The starting design was a 120-residue nanobody that the modelling could not place reliably on its target, a RidA family protein from Actinomycetota. All structures and binding effects described here were computed, not measured.

Target sequence: MTTRQTVEAAGEWGPKVGYSRAVRVGQHVHVAGTTSPGEGLEAQTRGALAIALGALAELGGTPEDVVRTRLYLTDVTQWEAAARAHGEIFGEIRPATTLLEVSKLIDADLLVELEVEAILP

Starting nanobody: QVQLQESGGGLVQAGGSLRLSCAASGRNIRVNRMAWFRQTPGKEREFVAAIIMKVEMKLYADSVKGRLTISRGNAKNTVSLQMNVLKPDDTAVYYCAANILQGGRFNRYWGQGTQVTVSS

This is the structural model for those sequences.
């Protein structure tokens, strides 16, 4: 029987919104949209990746298991900054990646939100 | 061929410190990520910390943030875990793990583990 494992969202918003930081069912792990404070897009992307990969690690995954990343930017013309942070980790792993612009994120100071999906061995 | 060797475990009183080390060895290996996990009897292995070697990006479980620090060691393919303000709940066998590129594929390897015991 395949069990469902979760990593709890920080703070009070998990129960109020009804979401988990990450969910694992069988070999599949989905990490919820993740943001981080930081000065500028590159720092925010690096921080968000660290948080997302930490949640993946709690469920038994590694960066090498990541098959999909999605990066949602408030200003896609700055995409190279996000790409640098992403490439530091994934340059040889090369998951399927989507990078696009959105009109707003939930907090005005946020420049990026990202999702990570993995398939474990 | 690939071997991971942990060291530095032992007995320490609560509030004390220990430093664990792990070295990966083998021919024609490239270590991408090294990590520490821990396990108490009757429970599954628990992630503690990881480091992506090329960029030294450090990842921590929420339960250990602020007390444990992972870093690259001085020797090639070596990682350490500095453990401060230890609590009895930190008692476990600590395992080193590494994701290593060899022959075009990433494989995960585990050490044999080192016992950490924190007495009250």
């Amino acid at each position: 029987m395949t069990t469902r494992q979760t990593v709890e969202a920080a703070g009070e918003w998990g129960p109020k919104v009804g979401y988990s930081r990450a969910v694992r069912v069988g070999q599949h792990v989905h990490v919820a949209g993740t943001t981080s404070p930081g000065e500028g897009l590159e720092a925010q992307t690096r921080g968000a990746l660290a948080i997302a990969l930490g949640a993946l690690a709690e469920l038994g995954g590694t960066p090498e298991d990541v098959v999909r990343t999605r990066l949602y930017l408030t200003d896609v013309t700055q995409w190279e900054a996000a790409a640098r942070a992403h490439g530091e980790i994934f340059g040889e792993i090369r998951p399927a990646t989507t990078l696009l612009e959105v009109s707003k994120l939930i907090d005005a100071d946020l420049l990026v939100e990202l999702e990570v999906e993995a398939i474990l061995p | 061929q690939v071997q991971l060797q942990e060291s530095g475990g032992g007995l320490v009183q609560a509030g004390g410190s220990l430093r664990l080390s792990c070295a990966a060895s083998g021919r024609n290996i490239r270590v991408n990520r090294m990590a520490w996990f821990r396990q108490t009897p009757g429970k599954e292995r628990e992630f503690v910390a990881a480091i992506i070697m090329k960029v030294e990006m450090k990842l921590y479980a929420d339960s250990v943030k602020g007390r444990l620090t992972i870093s690259r060691g001085n020797a090639k393919n070596t990682v350490s875990l500095q453990m401060n303000v230890l609590k009895p709940d930190d008692t476990a066998v600590y395992y080193c793990a590494a994701n290593i590129l060899q022959g075009g594929r990433f494989n995960r390897y585990w050490g044999q583990g080192t016992q950490v015991t924190v007495s009250s």

Numbering runs sequentially along each chain, not by an antibody scheme. All mutations were in the binder, and each trial was compared with the working design, the best up to that point.

Trial 1 introduced Val55Ile in CDR2 with Asn99Pro and Gln102Ile in CDR3, and predicted binding was greatly improved. A defined pose emerged, with Ile55 against target Glu88 and Ile89 and Pro99 against target Glu64, while Ile102 found no lasting partner. The nonpolar side chains may have helped seat the loops, though their effects could not be separated. This became the working design.

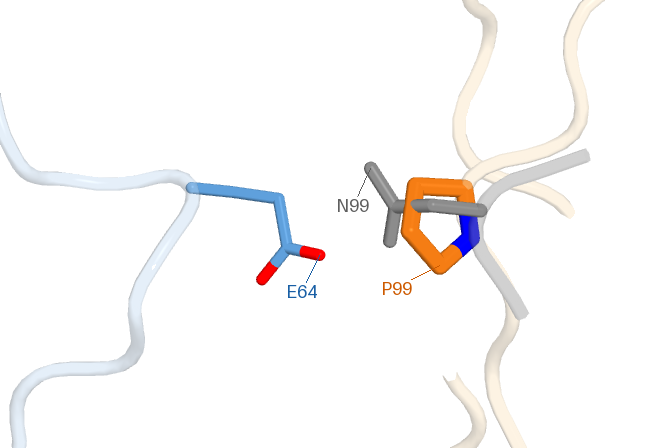
Asn99Pro near target Glu64, with the old binder laid onto the new pose (old side chain gray, new orange, target residues blue). Dashes in these pictures mark polar contacts in a single prediction; the text counts only contacts that most of the models share.

Trial 2 combined Arg33Tyr in CDR1 with Ile55Val and Pro99Gln, and ranked better. The pose shifted. Arg33 had formed salt bridges with target Glu64 and Glu92, whereas Tyr33 lay on target Thr62 and Pro63, plausibly a good surface for a ring. Val55 kept only target Glu88, and Gln99 met target Thr62. Binder Phe47, Met57 and Leu59 gained helix contacts, while binder Lys65 lost its salt bridge to target Glu58. All three mutations were carried forward.

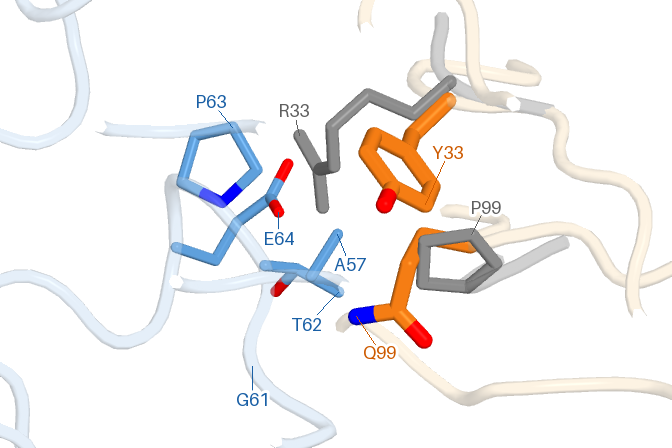
Arg33Tyr and Pro99Gln near target Thr62, Pro63 and Glu64, with the old binder laid onto the new pose.

In trial 3, Gln99Asp and Ile102Gln were computed to be strongly unfavorable. Asp99 added a hydrogen bond to target Thr62, and neither residue at 102 held a contact, so the contacts did not explain the loss. An acid near target Glu64 may have been costly. The pair was dropped.

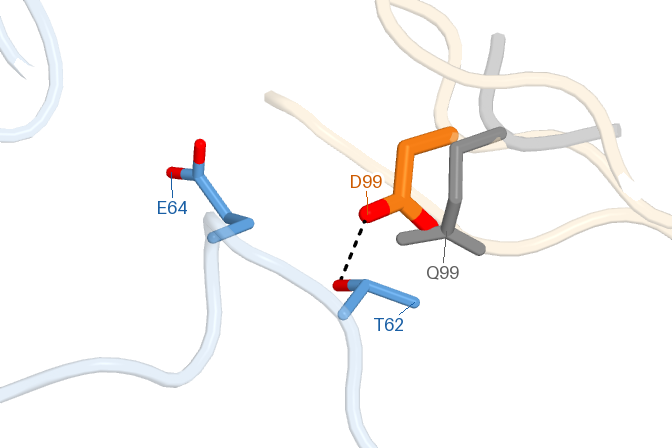
Gln99Asp beside target Thr62 and Glu64.

Trial 4 made Ile52Leu, Phe106Tyr and Arg108Lys, which ranked far worse and were discarded. No dependable pose remained. Ile52 in CDR2 had rested on target Pro63 and Ile89, Phe106 in CDR3 had met target Glu64, and Arg108 had grazed the target's Gly60–Thr62 loop. Even conservative changes were not tolerated together, suggesting a sensitive fit.

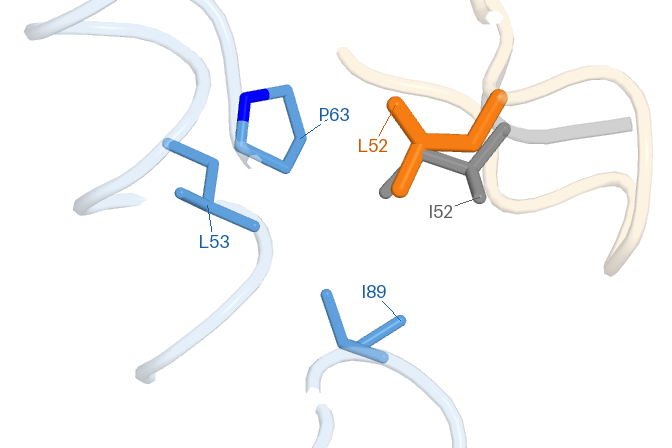
Ile52Leu with target Leu53, Pro63 and Ile89.

With Asn32Gly, Met57Tyr and Phe106Pro, trial 5 was far inferior by the score and was set aside. The pose became uncertain. Flexible Met57 had fitted against target Arg46, Ala50 and Ile89, where a rigid ring might not. Glycine and proline could also have disturbed CDR1 and CDR3.

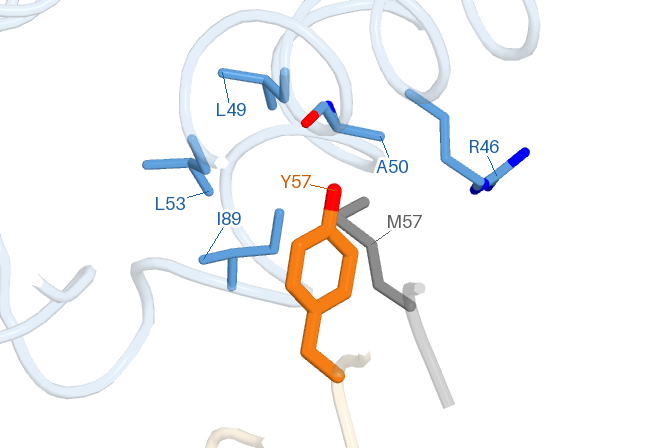
Met57Tyr with target Arg46, Ala50 and Ile89.

Trial 6 tried Tyr33Phe, Ile52Arg and Gln99Glu. Predicted binding was sharply reduced, and the working design stood. The binder could no longer be placed with confidence. Arginine put a charge where Ile52 had met nonpolar target Pro63 and Ile89, a likely mismatch, though it was not tested alone.

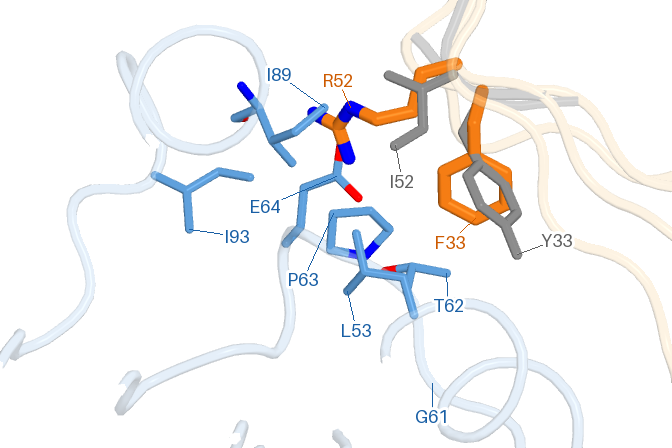
Tyr33Phe and Ile52Arg near target Pro63 and Ile89, with the variant laid onto the earlier pose.

Tyr33Met, Gln99Ala and Arg105Glu, in trial 7, ranked much worse and were not kept. Met33 still lay on target Thr62 and Pro63, but the short Ala99 lost target Thr62, and position 105 had no regular partner either way. New hydrogen bonds from binder Asn32 and Arg108 did not compensate. Losing the ring, or adding an acid opposite an acidic surface, may have mattered.

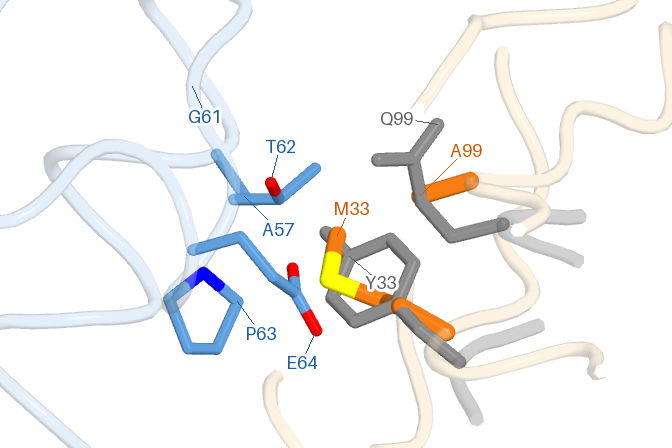
Tyr33Met and Gln99Ala near target Thr62, Pro63 and Glu64.

Trial 8 paired Glu56Gly in CDR2 with Gln99Pro, and predicted binding was improved. Pro99 touched both Thr62 and Glu64 of the target, where glutamine had reached only Thr62. Binder Leu59 gained target Gly54, and binder Arg108 hydrogen-bonded to the backbone of target Gly60. Position 56 stayed out of contact, so any benefit there was presumably through charge or loop shape. Both mutations entered the working design.

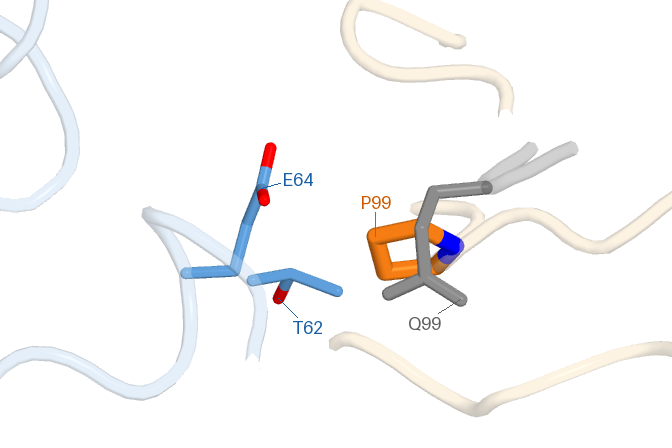
Gln99Pro beside target Thr62 and Glu64.

In trial 9, Arg30Asp, Val55Glu and Leu59Ile were computed to be highly unfavorable and were rejected. Asp30 lost the salt bridge that arginine had made from CDR1 to target Glu92. Glu55 gained one with target Arg46 but sat close to the like-charged target Glu88. Ile59 kept target Ala50 and Leu53 but missed Gly54.

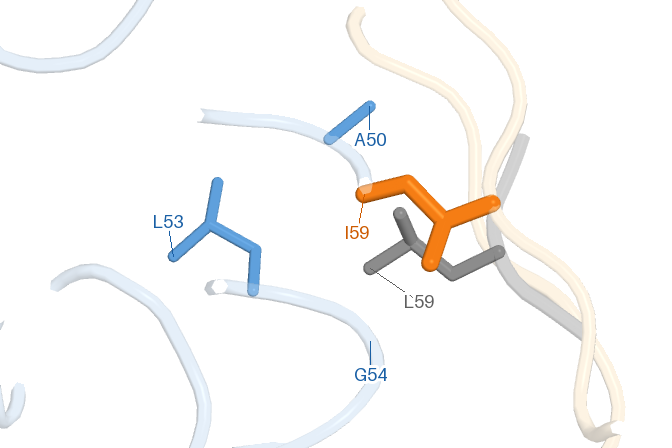
Leu59Ile with target Ala50, Leu53 and Gly54.

Trial 10 brought together Tyr33Asn, Val55Tyr and Arg108Asp, and ranked far below the working design, which was retained. No clear pose survived. Arg108 had held both the Gly60 backbone and Asp65 of the target, and aspartate would be expected to repel the latter. Position 33 also lost its ring, while 55 became much bulkier.

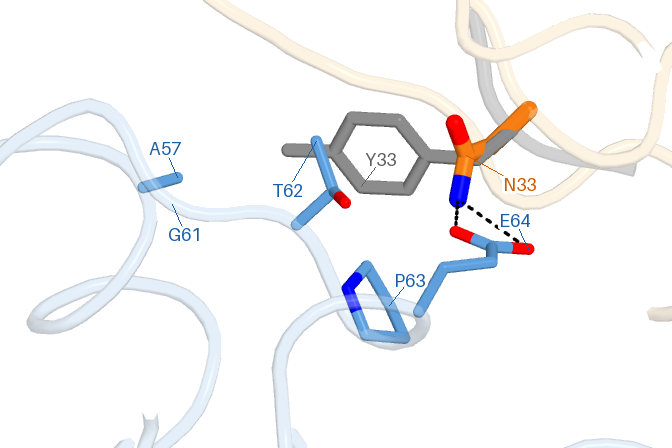
Tyr33Asn near target Thr62 and Pro63.

For trial 11, the mutations were Tyr33Phe, Ile52Arg and Pro99Asp; predicted binding was heavily reduced and none was kept. As in trial 6, the placement was unreliable. Charges again replaced neutral side chains, at 52 opposite target Pro63 and Ile89 and at 99 beside target Glu64.

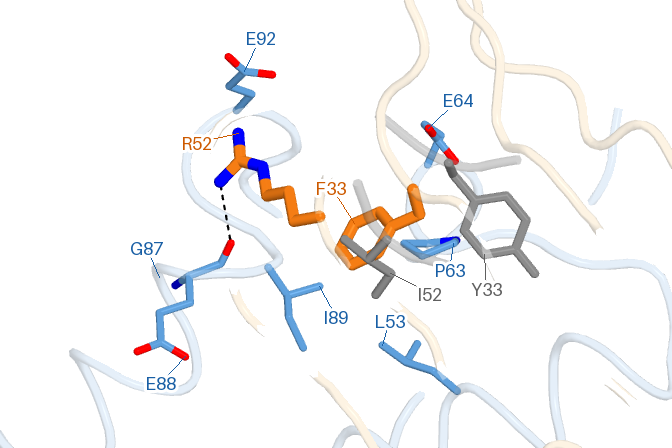
Tyr33Phe and Ile52Arg with target Pro63, Glu64 and Ile89.

Trial 12 tested Tyr33Gln, Pro99Asn and Ile100Val, which were inferior by the score and were left behind. Gln33 only brushed target Thr62 and Pro63, and Asn99 traded proline's packing for a hydrogen bond to target Glu64. Position 100 stayed off the interface, while binder Arg108 lost both its polar links. The new bond apparently could not repay these losses.

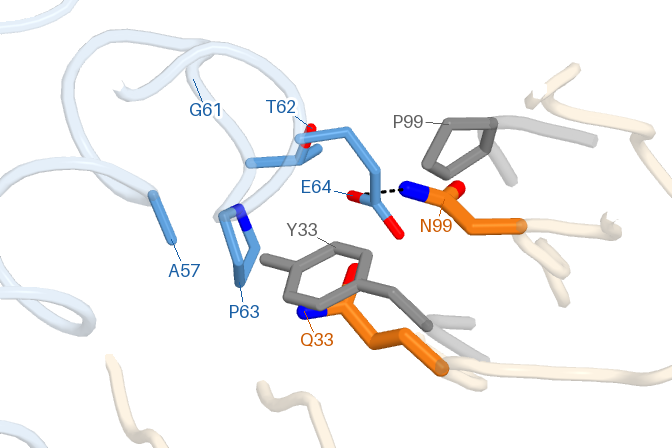
Tyr33Gln and Pro99Asn near target Thr62, Pro63 and Glu64.

Leu59Ser and Pro99Phe made up trial 13, which ranked much worse and went no further. Phe99 kept proline's partners. Ser59, however, swapped packing on target Ala50, Leu53 and Gly54 for a hydrogen bond to the Ala50 backbone, probably leaving this nonpolar patch poorly covered.

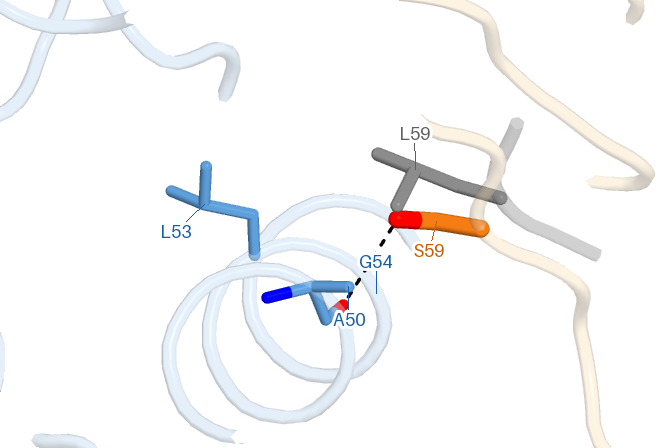
Leu59Ser with target Ala50, Leu53 and Gly54.

In trial 14, Leu101Lys and Arg108Tyr reduced predicted binding and were not adopted. Neither residue at 101 engaged the target consistently. Tyr108 leaned on target Thr62 but gave up the hydrogen bond to target Gly60 and the salt bridge to target Asp65, the likelier source of the loss.

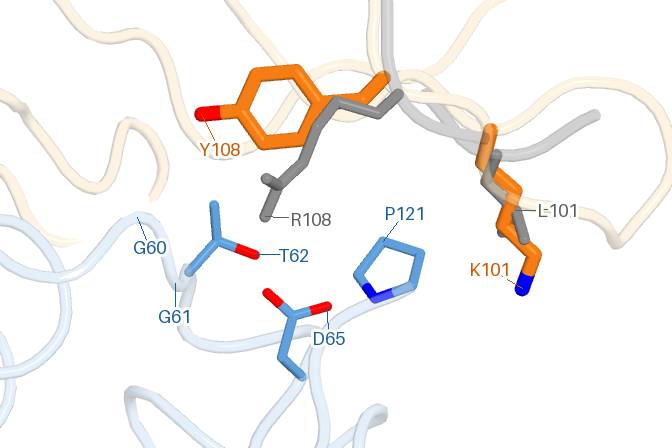
Arg108Tyr and Leu101Lys, with target Gly60, Thr62 and Asp65.

Trial 15 changed CDR2 with Ile52Trp and Leu59Asp, a pair computed to be very unfavorable and discarded. The binder lost its defined position. Tryptophan may have been too large for the space by target Pro63 and Ile89, and aspartate was a poor chemical match for target Ala50 and Leu53.

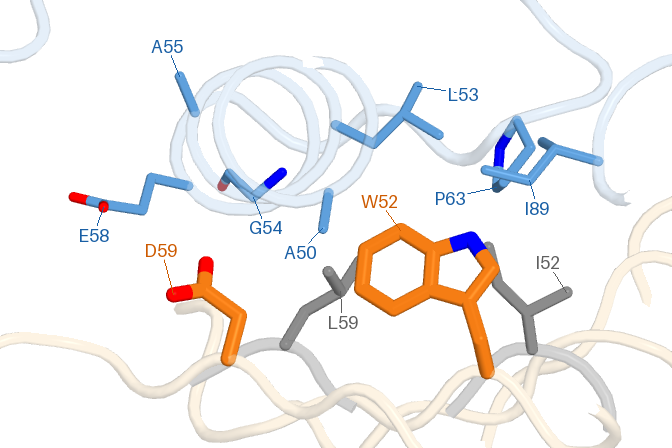
Ile52Trp and Leu59Asp with target Ala50, Leu53, Pro63 and Ile89.

Arg30Gln, Tyr33Phe and Pro99Phe followed in trial 16 and were far inferior by the score, leaving the working design in place. Neutral Gln30 lost the salt bridge to target Glu92, Phe99 reached only target Glu64, and binder Arg108 released target Gly60. Phe33 kept tyrosine's contacts, so the hydroxyl was not needed for that packing.

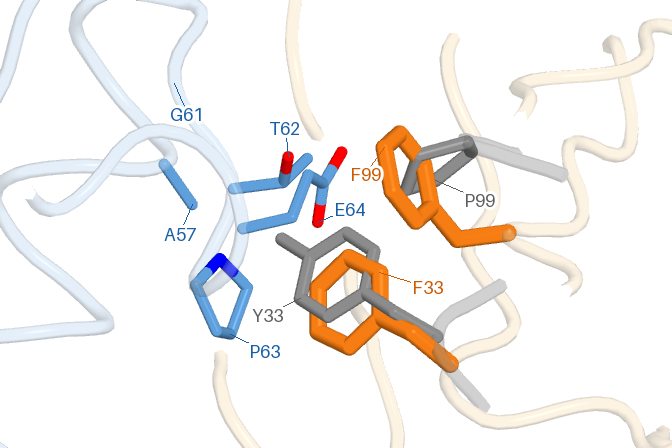
Tyr33Phe and Pro99Phe near target Thr62, Pro63 and Glu64.

Trial 17 combined Tyr33Phe, Leu59His and Phe106Leu, which ranked far worse and were dropped. No trustworthy pose was found. Histidine brought polarity to the patch around target Ala50, and leucine removed the ring that had met target Glu64. Either could have contributed, as could the change at 33.

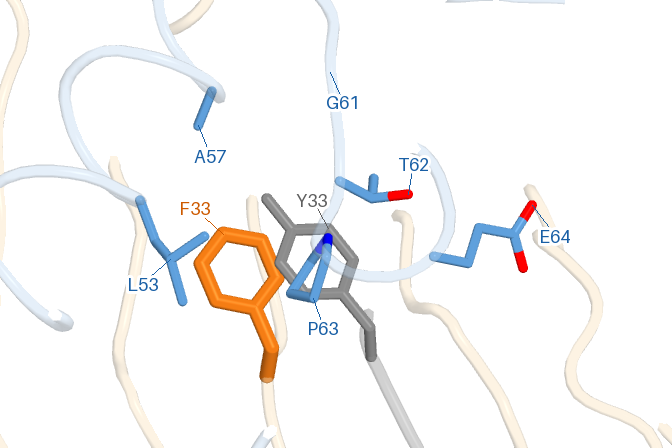
Tyr33Phe near target Thr62 and Pro63.

The best design overall came from trial 8. It ranked far better than the start and had a confidently predicted interface, with net mutations Arg33Tyr, Glu56Gly, Asn99Pro and Gln102Ile.

Final nanobody: QVQLQESGGGLVQAGGSLRLSCAASGRNIRVNYMAWFRQTPGKEREFVAAIIMKVGMKLYADSVKGRLTISRGNAKNTVSLQMNVLKPDDTAVYYCAAPILIGGRFNRYWGQGTQVTVSS

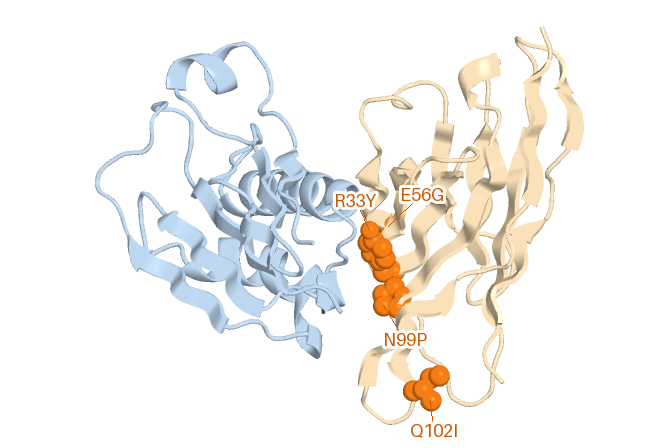
The final complex, target pale blue and binder pale orange, with side chains that differ from the start as orange spheres.

On this target, the predictions favored a nonpolar center flanked by positive charges. Binder Ile52, Met57 and Leu59 covered the patch formed by target Ala50, Leu53, Gly54, Pro63 and Ile89, with Val55 on target Glu88 and framework Phe47 on target Ala57 and Glu58. The target's Thr62–Glu64 stretch was best matched by tyrosine at binder position 33, proline at 99 and phenylalanine at 106. At the edges, arginines at binder positions 30 and 108 paired with target Glu92 and Asp65.

The predictions disfavored designs with added acids near the target's carboxylates, polar side chains at 59, charge or bulk at 52, or hydrogen bonds gained at the cost of packing. Because every trial changed several residues, these preferences remain inferences from combinations.